The starting design is a 67-residue minibinder that lays two helices against a transglycosylase SLT domain-containing protein from Acetobacteraceae.

Target sequence: MAALTLSEIRQLVSKNNRSNILSDEFIICQIWKECGFRPRRNEEGSSATGMMQMTKAAIKDVNASLGQHAKHYTEQDMSDNALNIQCGTLYLDIRIKRAGNDIKAGVNGYGTGNGYVDNILACEACLKKATGGINCLVQIHP

Starting design: DAEYERREFELREQASREGDRLEAVYDAGRISEAESKRRIERIDARLGRKLRALEEEHEREERRRRQ

Co-folded model of the target and the binder:
Amino acid sequence: MAALTLSEIRQLVSKNNRSNILSDEFIICQIWKECGFRPRRNEEGSSATGMMQMTKAAIKDVNASLGQHAKHYTEQDMSDNALNIQCGTLYLDIRIKRAGNDIKAGVNGYGTGNGYVDNILACEACLKKATGGINCLVQIHP
Amino acid sequence: DAEYERREFELREQASREGDRLEAVYDAGRISEAESKRRIERIDARLGRKLRALEEEHEREERRRRQ
Repeated sequence: MAALTLSEIRQLVSKNNRSNILSDEFIICQIWKECGFRPRRNEEGSSATGMMQMTKAAIKDVNASLGQHAKHYTEQDMSDNALNIQCGTLYLDIRIKRAGNDIKAGVNGYGTGNGYVDNILACEACLKKATGGINCLVQIHP
Repeated sequence: DAEYERREFELREQASREGDRLEAVYDAGRISEAESKRRIERIDARLGRKLRALEEEHEREERRRRQ
């Protein structure tokens, strides 16, 4: 399974981040944490798919939030890196809104462990620097 | 698998150290922001090529073990 480069991920995220809340750098760091820039295949007993580990339930929530005239996402779409990121970033906004616009609470429910979001925030700050690169990612492991 | 993961970790650590050295050069005022970003892209590209080569080597070894 070949991992994508940071440059390739930056391009994907820049074109496909649909969050009105979270920066591209935040999303890059979260993708790193979720899959180490390798799109993950479904684990046995899980519907979670692709870079942002989209489930059937998450896709349903995203589609319910879209207007009737908008394109809806399918489970098959989650194998496409661009569509996976679009759907996943829309879902993160839904999670944050449900958590009363508390980013940590909304995003933390997506992942596990103490300090999950704090590590992503530190990575985001590092990537925003003129020198931000792979050195920012090494400290948070998938 | 443990050997593959160790080698992958080492490659990423090498690239991270290159990034740290670059940061020192930038912080010393020796290169522009644009030049810093170009060098980061080169570090990333080199790492990407090494990781792909390592994965291809690992896949060939796995195929031989199955035969």

On the binder's first helix, Glu8 pairs with target Arg38, Arg12 rests on target Trp32, and Ser16, Glu23 and Tyr26 follow the target's Lys129–Val138 stretch. The second helix runs back along that stretch to the target's N-terminus.

All structures and outcomes here are model predictions, untested by experiment. Each mutant changes the binder and is compared with the reference, the best design so far.

## Mutant 1: Glu55Phe

Glu55, on the binder's second helix, touches target Met1 and Ala2 and hydrogen-bonds to the Met1 backbone. Changing it to phenylalanine is predicted to be helpful, and this becomes the reference. The ring keeps both neighbours without the hydrogen bond, suggesting that nonpolar packing suits this spot.

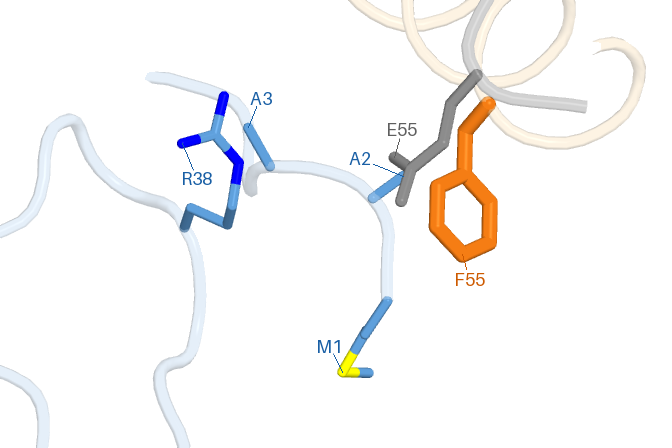
Glu55Phe beside target Met1, Ala2, Ala3 and Arg38, with the old side chain gray, the new one orange and target residues blue. Here and below, any dashes link polar atoms that lie close in one sampled model; the text counts only contacts that most of the models share.

## Mutant 2: Arg12Ile/Asp44Thr

Binder Arg12 touches target Trp32 and bonds to the Gly36 backbone, close to the like-charged Arg38. Second-helix Asp44 hydrogen-bonds to target Thr5 and the backbone of Leu6 and Ser7. The modelled interface deteriorates sharply, and the reference stands. No reliable binding pose emerges. Aspartate may cap the target helix beginning at Leu6, though either change could be responsible.

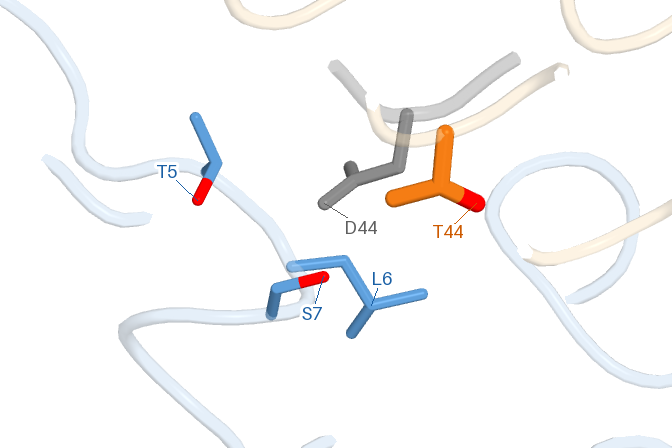
Asp44Thr beside target Thr5, Leu6 and Ser7.

## Mutant 3: Phe9Trp/Ser16Ala

On the first helix, Phe9 only grazes target His141, while Ser16 lies against target Asn135 and Val138. The pair is superior by the score, and both changes carry forward. Trp9 reaches target Trp32, Val138, His141 and Pro142, while Ala16 keeps the serine's partners. The larger ring plausibly fills this patch, although the alanine may also contribute.

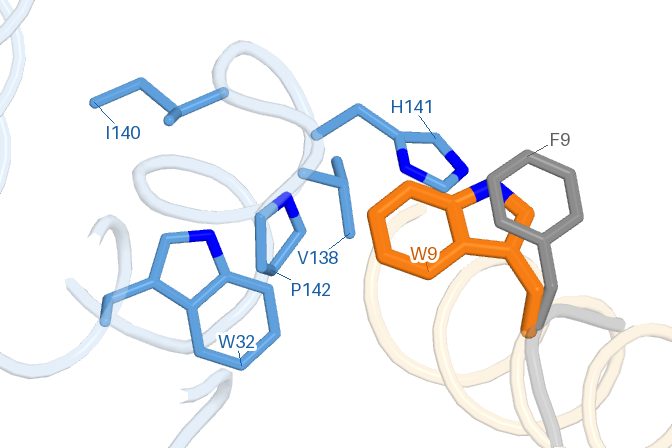
Phe9Trp among target Trp32, Val138, His141 and Pro142.

## Mutant 4: Glu23Ser/Ile40Arg

Binder Glu23 forms a salt bridge with target Lys129 and touches Thr131, while second-helix Ile40 covers target Thr131 and Gly132. The result is a predicted loss, and neither change is kept. Arg40 bonds to the target's Thr131 backbone, but the salt bridge disappears, as do contacts from binder Ala16 to target Asn135 and binder Ser36 to target Ala130. The long, charged arginine may unsettle the fit along this loop.

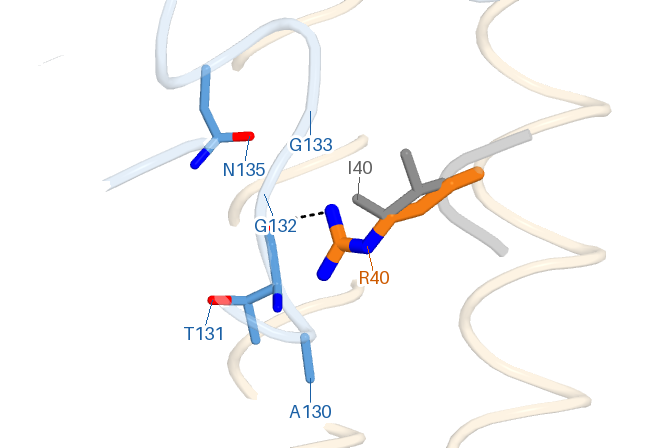
Ile40Arg beside target Ala130 through Gly133.

## Mutant 5: Glu33Asp/Ser36Ala/Leu47Val/Phe55Met

Along the second helix, Glu33 touches target Ala130, Ser36 bonds to that residue's backbone, Leu47 meets target Ile134, and Phe55 covers target Met1 and Ala2. This mutant is inferior by the score and is set aside. Ala36 cannot make the hydrogen bond, Val47 loses steady contact, and Met55 retains only target Ala2. Thinner packing is a likely cause, but no single change can be blamed.

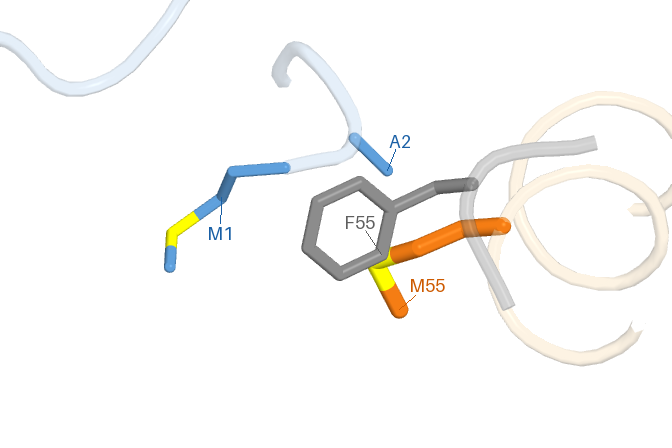
Phe55Met beside target Met1 and Ala2.

## Mutant 6: Asp20Asn

Asp20, on the first helix, just brushes target Asn135. Removing its charge is predicted to be harmless but brings no gain, so the reference stays. Asn20 makes equally marginal contact, which probably explains the indifference.

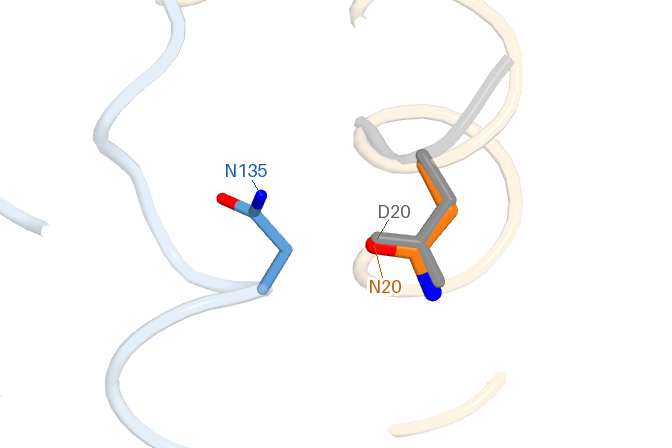
Asp20Asn near target Asn135.

## Mutant 7: Arg12Gln/Glu33Phe/Ser36Leu/Asp44Gln

Binder Arg12 engages target Trp32 and Gly36, binder Glu33 and Ser36 meet target Ala130, and binder Asp44 holds target Thr5 through Ser7. Replacing all four brings a large predicted loss, and none is retained. The binder can no longer be placed with confidence, perhaps because hydrogen bonds to the target backbone are disturbed at several sites at once.

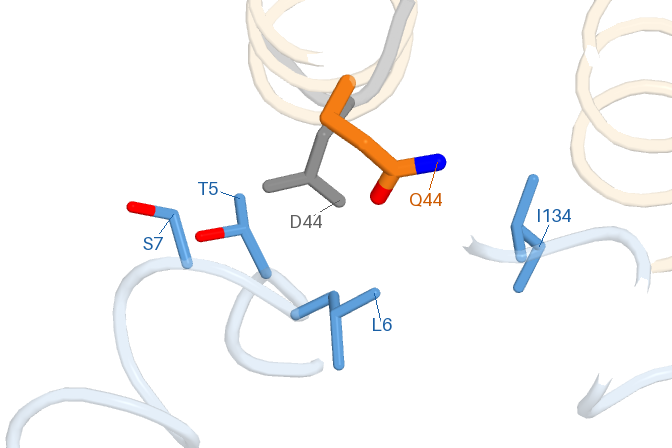
Asp44Gln, overlaid on the reference pose, near target Thr5, Leu6, Ser7 and Ile134.

## Mutant 8: Trp9Tyr

Binder Trp9 spans target Trp32, Val138, His141 and Pro142. With tyrosine the modelled interface deteriorates, so tryptophan stays. Tyr9 finds no lasting contact. This isolated change suggests that the patch needs the broad indole, and that aromatic character alone is insufficient.

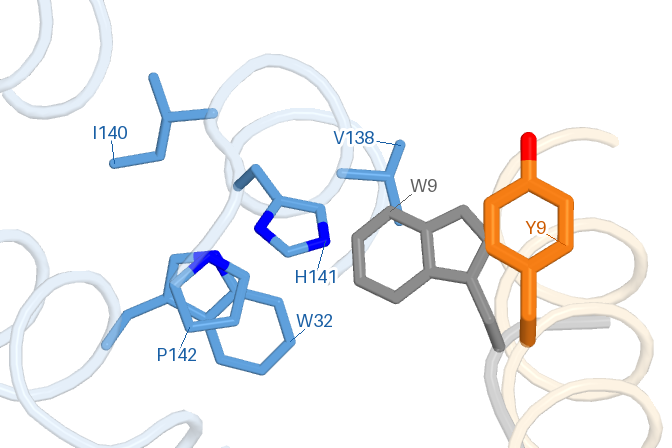
Trp9Tyr with target Trp32, Val138, His141 and Pro142.

## Mutant 9: Tyr26Val/Ser36Asp

First-helix Tyr26 lies over target Ala130 and Thr131, and binder Ser36 bonds to the Ala130 backbone. The combination is predicted to be very harmful and is dropped. Both new side chains touch target Thr131 but leave Ala130, and a new bond from binder Asp20 to target Asn135 does not compensate. Losing the ring's cover, placing a carboxylate against the loop, or both may account for this.

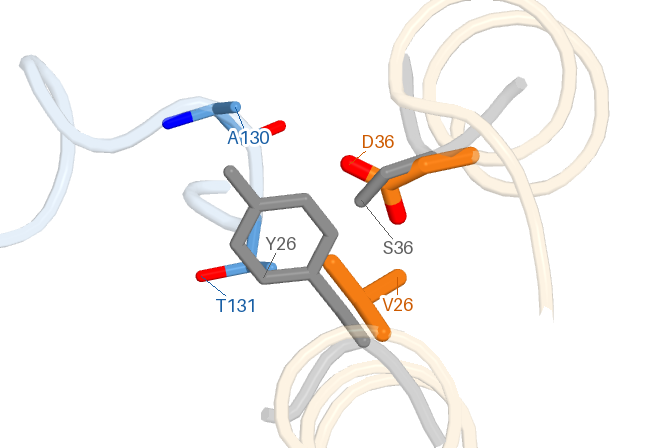
Tyr26Val/Ser36Asp beside target Ala130 and Thr131.

## Mutant 10: Trp9Leu/Phe55Leu

Binder Trp9 occupies the patch around target Trp32 and Val138, while binder Phe55 rests on target Met1 and Ala2. The double leucine mutant is far inferior by the score, leaving the reference unchanged. Leu55 keeps both partners, whereas Leu9 has no stable contact, pointing to the missing tryptophan as the likelier cause.

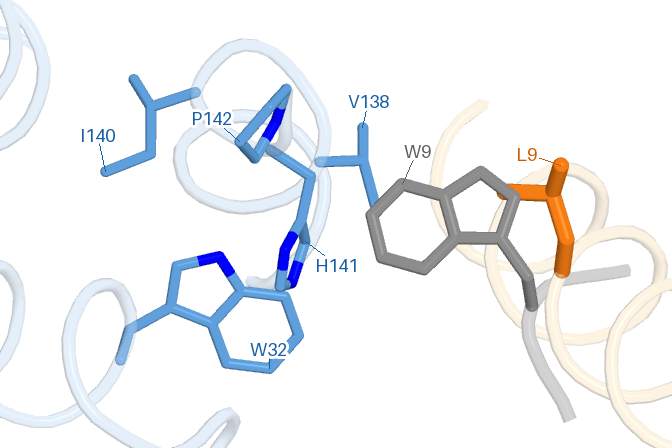
Trp9Leu with target Trp32, Val138, His141 and Pro142.

## Mutant 11: Glu23Tyr/Ile40His

Binder Glu23 pairs with target Lys129, binder Ile40 touches target Gly132, and both meet target Thr131. A large predicted loss follows, and the pair is discarded. Tyr23 keeps only the Thr131 contact, while His40 bonds to that residue's backbone and reaches target Gly133. Two rigid rings may crowd the loop, though the contacts alone do not explain so large an effect.

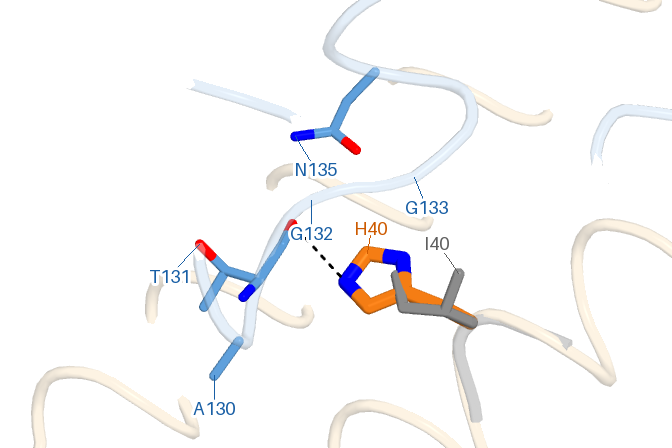
Ile40His beside target Ala130 through Gly133.

## Mutant 12: Ala16Gln/Asp20Thr

Binder Ala16 sits against target Asn135 and Val138, with binder Asp20 at the fringe of Asn135. The modelled interface deteriorates greatly, and the reference holds. Gln16 keeps the same neighbours, Thr20 makes no steady contact, and binder Ala15 and Ile43 now touch target Ile134. These contacts offer no clear explanation, but glutamine may be too large for the space.

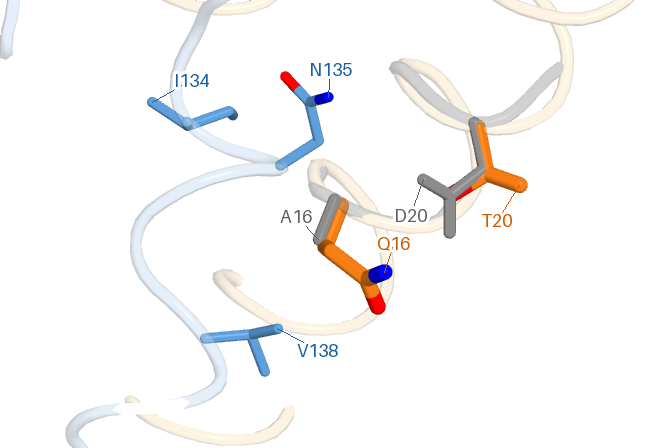
Ala16Gln/Asp20Thr near target Ile134, Asn135 and Val138.

## Mutant 13: Asp20Asn/Glu23Thr/Ser36Ala/Ile40Met

In the reference, Asp20 skims target Asn135, Glu23 pairs with target Lys129, Ser36 bonds to target Ala130, and Ile40 covers target Thr131 and Gly132. The modelled interface improves, and all four changes enter the reference.

Thr23 hydrogen-bonds to target Thr131, and Met40 lies along target Thr131 and Gly133, while Asn20 and Ala36 make only glancing contact. Binder Arg12 and Lys37 pick up target Ile134 and Ala130, respectively, and binder Asp44 loses its bond to target Thr5. A short polar group and a flexible nonpolar one may fit the loop better, though neither is tested alone. The old salt bridge and serine hydrogen bond appear dispensable in this combination.

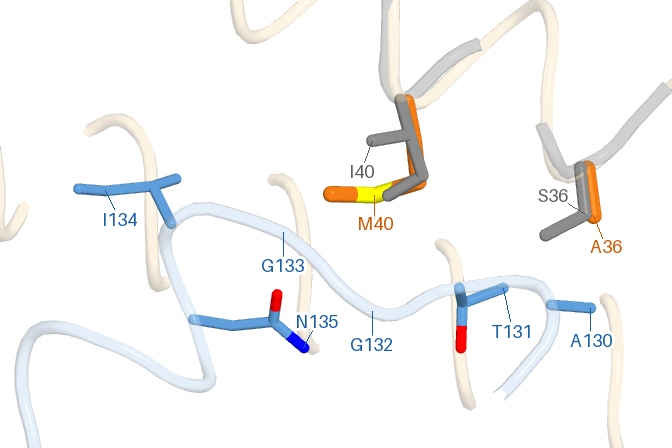
Ser36Ala/Ile40Met beside target Ala130 through Asn135.

## Mutant 14: Asp44Asn

Binder Asp44 touches target Thr5 and Leu6 and bonds to the backbone of Leu6 and Ser7. Its amide counterpart is predicted to be very harmful, so aspartate remains. Asn44 loses those bonds and merely brushes target Leu6, Gly133 and Ile134. Since the two side chains are similar in size, the carboxylate probably matters: it suits the exposed NH groups and partial positive charge at the start of a helix.

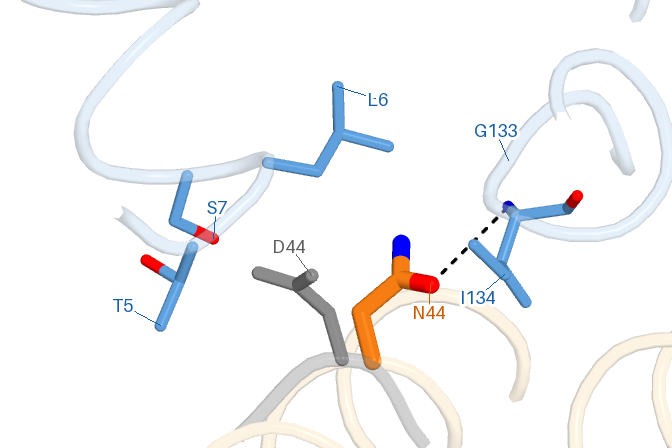
Asp44Asn near target Thr5, Leu6, Ser7, Gly133 and Ile134.

## Mutant 15: Arg12Ile/Leu22Val/Leu47Phe/Arg52Lys

On the first helix, Arg12 contacts target Trp32, Gly36 and Ile134, and Leu22 touches target Thr131. On the second, Leu47 meets target Ile134 and Arg52 grazes target Ala2. The mutant is about level by the score and is not adopted.

Ile12 trades the Gly36 bond for packing against target Val138, while Val22 and Phe47 make little contact. Lys52 settles on target Ala3 through Thr5 and forms a salt bridge with target Glu8. Gains and losses may cancel. Tolerance of Ile12 here also suggests that Asp44Thr drove the loss in mutant 2.

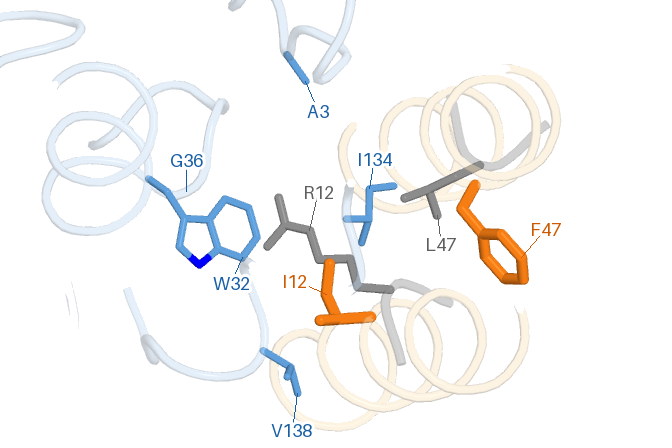
Arg12Ile/Leu47Phe with target Ala3, Trp32, Gly36, Ile134 and Val138.

## Mutant 16: Asp44Pro

Proline replaces the binder aspartate that bonds to the backbone of target Leu6 and Ser7. The predicted loss is large, and the change is rejected. No dependable pose is found. Proline cannot supply the capping bonds and may also distort the binder's second helix.

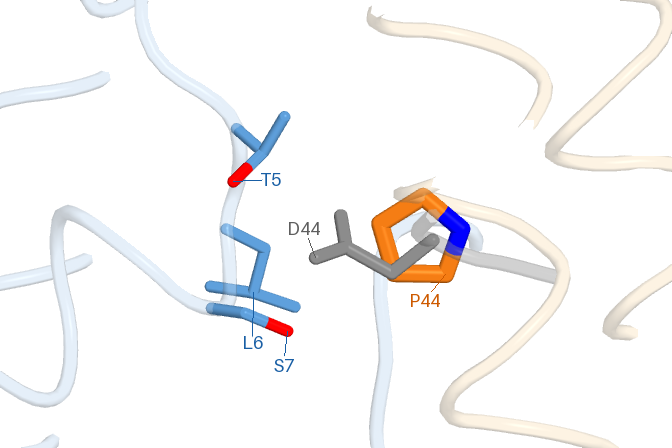
Asp44Pro beside target Thr5, Leu6 and Ser7.

## The final design and what the target favors

The best design is mutant 13, which carries Phe9Trp/Ser16Ala/Asp20Asn/Glu23Thr/Ser36Ala/Ile40Met/Glu55Phe. It is far superior to the start by the score, and its interface is predicted with confidence.

Final sequence: DAEYERREWELREQAAREGNRLTAVYDAGRISEAEAKRRMERIDARLGRKLRALFEEHEREERRRRQ

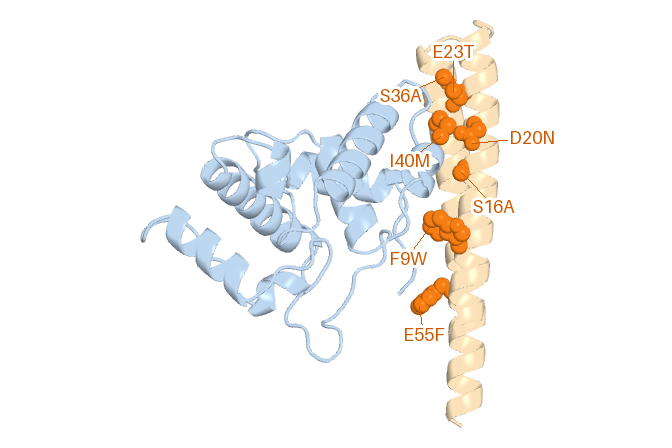
The whole final complex, with the target pale blue, the binder pale orange and side chains that differ from the start as orange spheres.

The predictions most clearly favor three binder residues: Asp44 to cap the target helix at Leu6 and Ser7, Trp9 to span target Trp32, Val138, His141 and Pro142, and Phe55 to cover target Met1 and Ala2. With less certainty, because the changes come in groups, they favor a small residue at binder position 16, and binder Thr23, Tyr26, Ala36 and Met40 around the target's Ala130–Gly133 loop. Binder position 20 accepts aspartate or asparagine, and positions 12 and 47 show some latitude. Binder Glu8 keeps its salt bridge to target Arg38, but its importance is untested.

The predictions argue against replacing Asp44, even with asparagine, and against shrinking Trp9. More tentatively, they disfavor glutamine at binder position 16, aspartate at 36 together with valine at 26, and arginine or histidine at 40.